Target, flagellar basal body rod protein FlgB from Planctomycetaceae: MLPFPSHIDQVSTLAQVAELRHRVISHNLANVNTPNYQRLDLAFEEDFLKAVRRGSDHRVVQPEIIEEEDFPVGLDGNNVDLDREVGQLQRNSLLFQTYSQILSAHLDSMRRAMQG

Starting design, a 69-residue minibinder: SREEFERIIDRTLRRVRRIRREGGTDEEAIEVLMDALEELARRGLVRDKREAERILRLMEEIDSLFASR

Co-folded model of the target and the binder:
Amino acid sequence: MLPFPSHIDQVSTLAQVAELRHRVISHNLANVNTPNYQRLDLAFEEDFLKAVRRGSDHRVVQPEIIEEEDFPVGLDGNNVDLDREVGQLQRNSLLFQTYSQILSAHLDSMRRAMQG
Amino acid sequence: SREEFERIIDRTLRRVRRIRREGGTDEEAIEVLMDALEELARRGLVRDKREAERILRLMEEIDSLFASR
């Protein structure tokens, strides 16, 4: 049994982070008209890559939800940019779809090996 | 397009093989792989099971390169 994380474990973690990022972006969108709301961001930092490369299988990426300190552009003190959030949601959806397709193909391959 | 997908796969393999040949680490190969996956996703090049299965084979090929040493 190899002590190193498999590449499929890396994809699984990326899918989980993409799912969490979807929730963060959705929260920002739900608050696009909330006075004084400061948009949230998900810090998916190099710490994920370092942990994975070092074989820290038991350590899920610890995403860090932070408040972005952009200057407010609206009169209500809200710093959410609707077009930016929608663009990020679309990009994040493509990432999640890709990782999910890879994971699905892996599960199909494993299922075939167990049955045959 | 499928040609773009294959170019990125081939480029990724060439880079990983160079890393292995030059005494590089599995960590360096993983970074190259993850960058390629992000590019493929961002450009919408993984559209069905064929591309996903090819990516799985790429991942297995990379594992083999570093597991034999």

The site was largely helical and had three parts: target H7, I8 and Q10; the region around target R53; and a stretch from target L95 to D108. Binder helices 2 and 3 covered it with mostly hydrophobic side chains, flanked by salt bridges from binder E31 to target R53 and from binder K49 to target D108. All structures and binding effects described here came from computation, not experiment.

The first variant changed I to S at position 30, in helix 2, and was predicted to bind far better than the start. Isoleucine had rested against target H7. Serine hydrogen-bonded to target Q10 and the R53 backbone and touched R54, while binder E31 moved its salt bridge from R53 to R54. A small polar residue seemed to suit these polar surroundings, and this variant became the current lead.

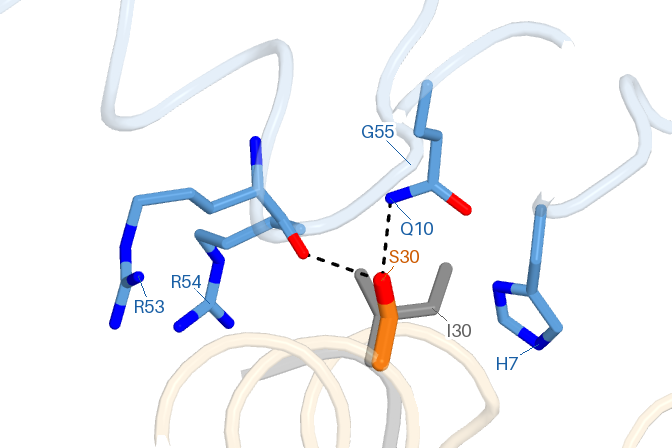
I to S at position 30 near target H7, Q10, R53 and R54, with the old side chain gray, the new one orange and target residues blue. The close-ups each come from a single predicted structure, whose polar contacts are dashed; some don't hold up in repeat predictions, and the text doesn't count them.

Changing K to Y at position 49 and I to W at position 62, both in helix 3, was strongly detrimental in the prediction. No reliable binding arrangement emerged. Tyrosine could not keep the lysine's salt bridge to target D108, and tryptophan may have crowded target H7, where isoleucine had sat. Either edit could have been responsible.

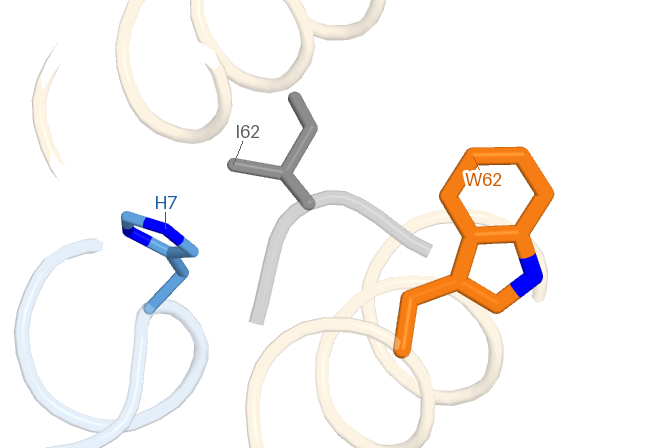
I to W at position 62 beside target H7, with the variant laid onto the earlier pose.

Swapped into the current lead, S to L at position 30 greatly impaired predicted binding. Leucine lay against target H7, Q10 and V52 but could not make the serine's hydrogen bonds, and binder E31 returned to target R53. Like the original isoleucine, it was probably too bulky or too nonpolar for this spot.

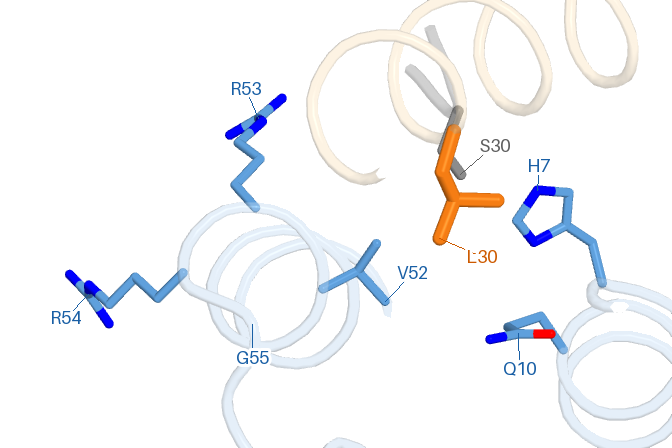
S to L at position 30 among target H7, Q10, V52 and R53.

With R to L at position 42, in helix 2, the design was expected to bind much like the current lead. Arginine had only grazed target L94. Leucine met target R91 and L95, and binder E38 gained a salt bridge to R91, but these additions brought no clear benefit and the edit was dropped.

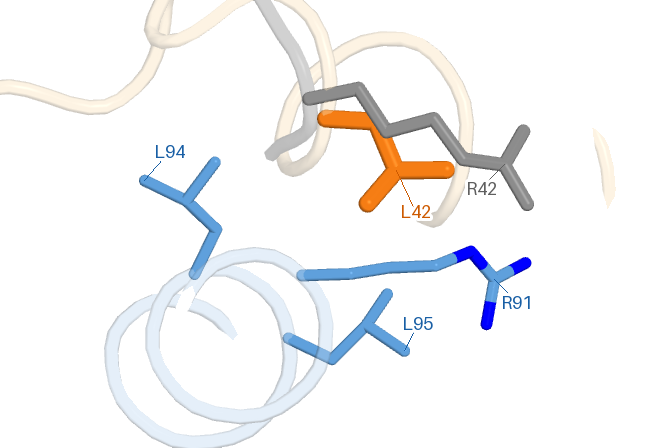
R to L at position 42 near target R91, L94 and L95.

The model suggested that S to Q at position 30, L to F at position 33 and E to S at position 53 together loosened binding greatly. Glutamine reached target F4, H7 and V52 without the serine's hydrogen bonds. Phenylalanine still met target H7, and binder position 53 stayed marginal. The result fitted a need for a small residue at 30, though the edits were not separated.

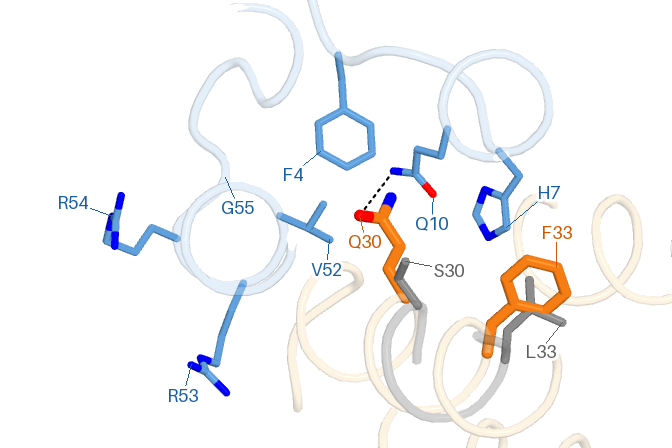
S to Q at position 30 and L to F at position 33 near target F4, H7, Q10 and V52.

E to Q at position 31, in helix 2, was a neutral change for predicted binding. Glutamine still lay against target R54 but lost the salt bridge, and another between binder D35 and target R53 also disappeared. These charge pairs apparently contributed little. The current lead stayed.

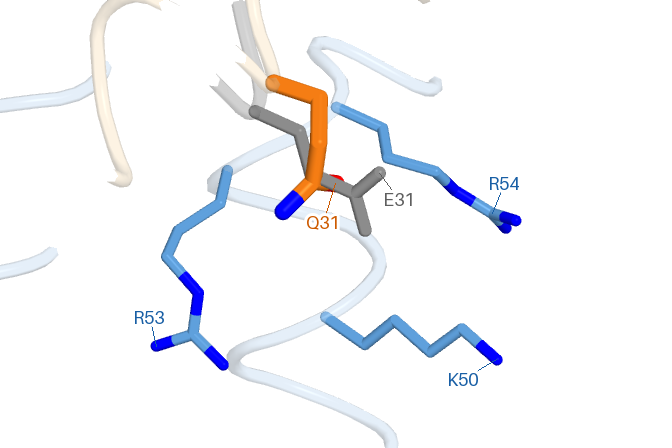
E to Q at position 31 near target K50, R53 and R54.

Between the current lead and a variant with A to T at position 52, in helix 3, neither was predicted to be the better binder. Threonine kept the alanine's contact with target Q101 and added I102, while binder M59 lost target I8. There seemed to be room for a slightly larger residue but no reward, so alanine stayed.

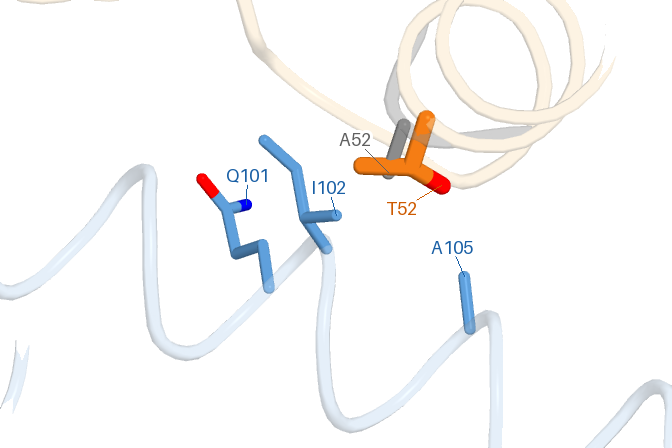
A to T at position 52 beside target Q101, I102 and A105.

For M to Y at position 59, in helix 3, the computed verdict was strongly detrimental. Methionine had nestled against target H7 and I8, whereas with tyrosine the complex could not be modelled with confidence. A rigid ring probably could not fit where the flexible chain had.

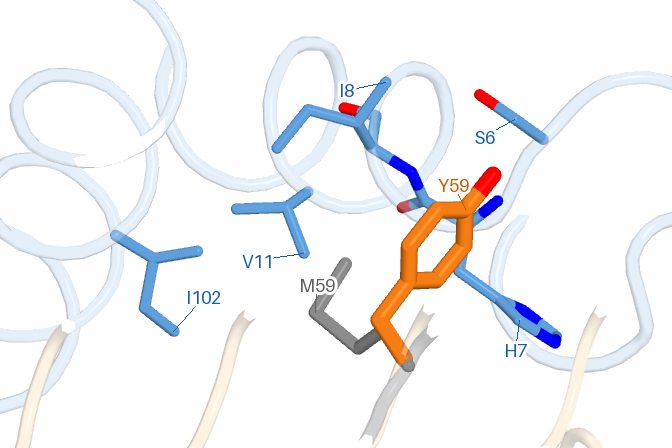
M to Y at position 59 near target H7, I8 and V11, with the variant laid onto the earlier pose.

E to T at position 27, A to V at position 41 and E to H at position 53 jointly impaired predicted binding. Threonine, in helix 2, left target R54 for R53 and a hydrogen bond to the V52 backbone. Valine added target L94 to the alanine's L95 and T98, and histidine settled against target A105. Binder S30 moved its hydrogen bonding to target H7. These contacts did not reveal the cause.

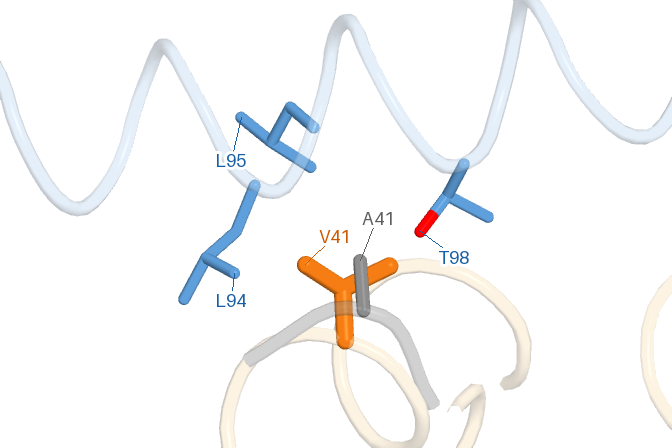
A to V at position 41 against target L94, L95 and T98.

With E to N at position 27 and M to H at position 59, the design was predicted to be a much weaker binder. It had no dependable placement on the target. Losing the methionine against target H7 and I8 was the likelier cause, given the tyrosine result, but asparagine also replaced a glutamate that had touched target R54.

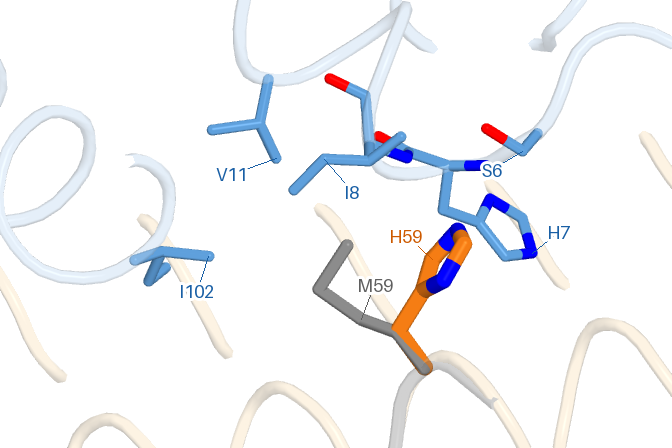
M to H at position 59 near target H7, I8 and V11, with the variant laid onto the earlier pose.

The model suggested that D to H at position 26 and E to P at position 27 tightened binding. Histidine brushed target H7, where aspartate had made no lasting contact. Proline traded target R54 for F4, R53 and G55, and may have steadied the start of helix 2, where helices tolerate it well. Binder S30 now hydrogen-bonded to target H7, and binder E31 paired with target R53. Neither edit could be credited alone, and both entered the current lead.

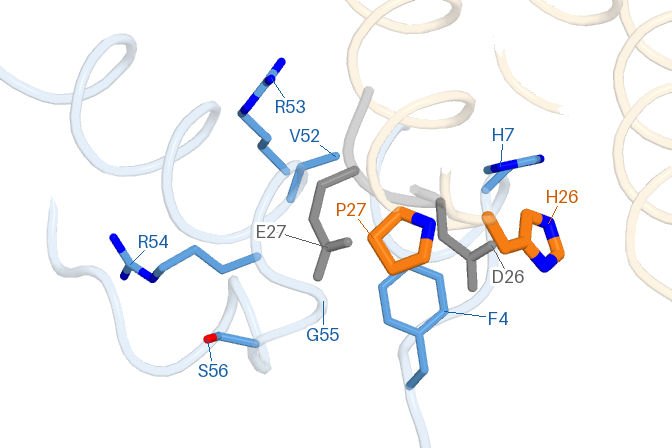
D to H at position 26 and E to P at position 27 near target F4, H7, R53 and G55.

L to D at position 56, in helix 3, was a setback for predicted binding. Leucine had covered target A105 and H106. Aspartate hydrogen-bonded to H106 but lost A105, and the new bond probably could not repay putting a charge in place of hydrophobic packing.

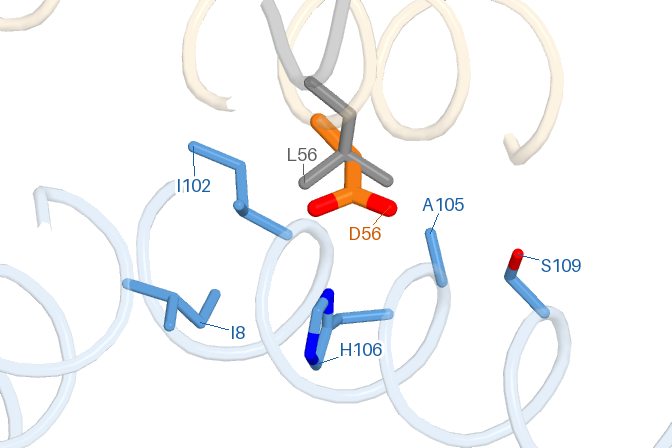
L to D at position 56 near target I102, A105 and H106.

Against a variant with R to Q at position 42 and L to T at position 56, the current lead was the better predicted binder. Glutamine gained a hydrogen bond to the backbone of target R91, while threonine kept H106 but, like aspartate, lost A105. Since position 42 had tolerated change before, the shorter residue at 56 was the likelier cause.

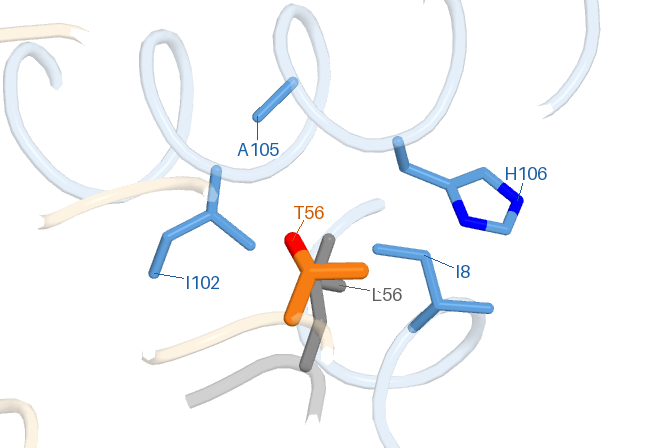
L to T at position 56 near target I102, A105 and H106.

V to E at position 46, in the loop between helices 2 and 3, was computed to be detrimental. Glutamate kept the valine's contact with target T98 and added Q101, but formed no salt bridge, and binder M34 lost target F48. An unpaired charge may have suited this spot less than a compact hydrophobic group.

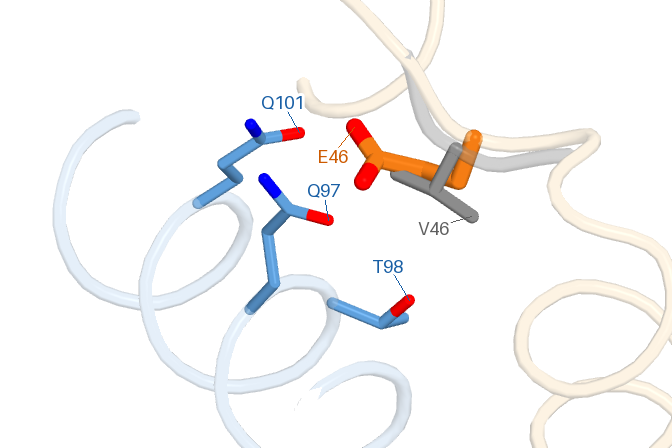
V to E at position 46 near target Q97, T98 and Q101.

Swapped in together, E to Y at position 31, D to V at position 35 and D to N at position 63 boosted predicted binding. Tyrosine gave up the salt bridge to target R53 and lay against both R53 and L49. Valine, in helix 2, lost the aspartate's faint contact with L49, and asparagine, in helix 3, skimmed target H7 as before. Each edit removed a negative charge, and all three joined the current lead.

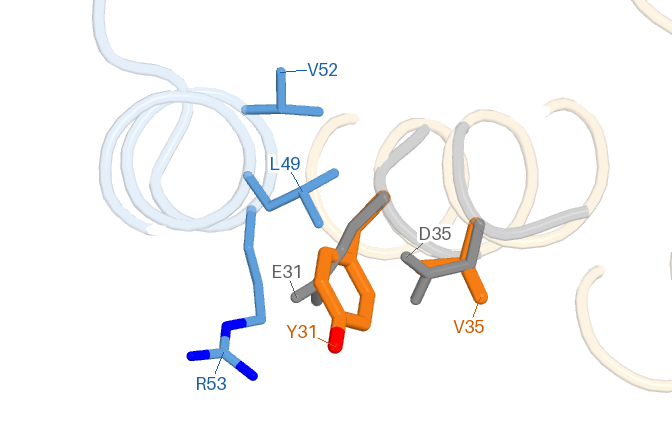
E to Y at position 31 and D to V at position 35 near target L49, V52 and R53.

With Y back to E at position 31, the design was expected to bind about as well as the current lead, which kept its tyrosine. Glutamate lost target L49 and restored the salt bridge to R53. The preceding gain therefore probably came from position 35, position 63 or both, although their sparse contacts did not explain it.

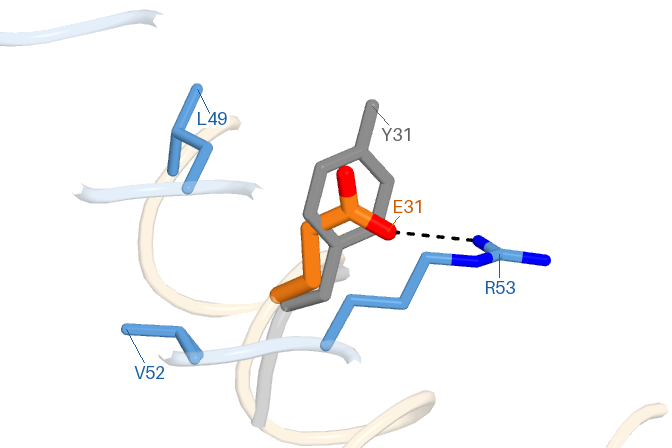
Y to E at position 31 near target L49, V52 and R53.

The model suggested that E to W at position 53 and M to D at position 59 loosened binding greatly. No credible complex was found. Glutamate had only skirted target A105 and R112, so tryptophan added bulk at the rim, while aspartate replaced the methionine against target H7. Earlier variants made position 59 the stronger suspect, without clearing the tryptophan.

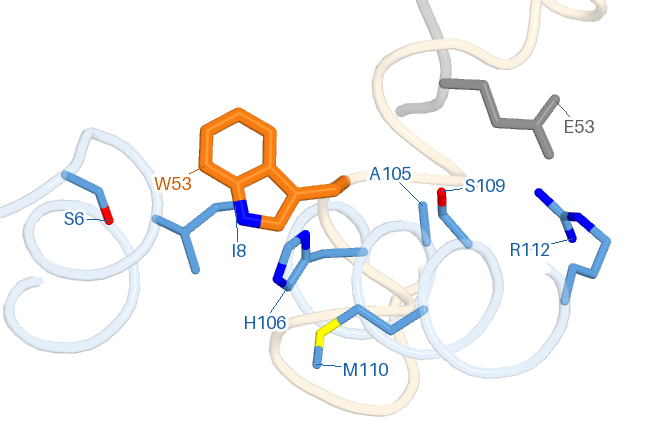
E to W at position 53 near target A105, H106 and R112, with the variant laid onto the earlier pose.

The best design carried H26, P27, S30, Y31, V35 and N63. It had a confidently modelled interface and was predicted to bind far better than the start.

Final design: SREEFERIIDRTLRRVRRIRREGGTHPEASYVLMVALEELARRGLVRDKREAERILRLMEEINSLFASR

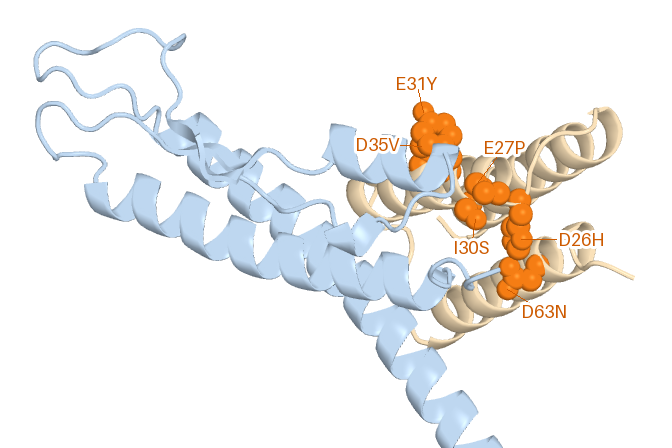
The whole final complex, with the target pale blue, the binder pale orange and side chains that differ from the start as orange spheres.

The predictions favored a small hydrogen-bonding residue at binder position 30, with serine well ahead of isoleucine or leucine. Around it, binder L33, M34, M59 and I62 enclosed target H7, and every variant that replaced M59 with a ring or a charge fared far worse. Along the target's L95 to D108 stretch, the predictions favored hydrophobic V46 against T98 and L56 against A105 and H106, and disfavored acids at either position. Binder L37, A41, I55 and the K49 salt bridge also held this stretch, though none was tested alone. H26 with P27 was favored as a pair, as probably was V35 with N63. Positions 31, 42 and 52 tolerated the single edits tried, so added contacts there were no sure route to tighter predicted binding.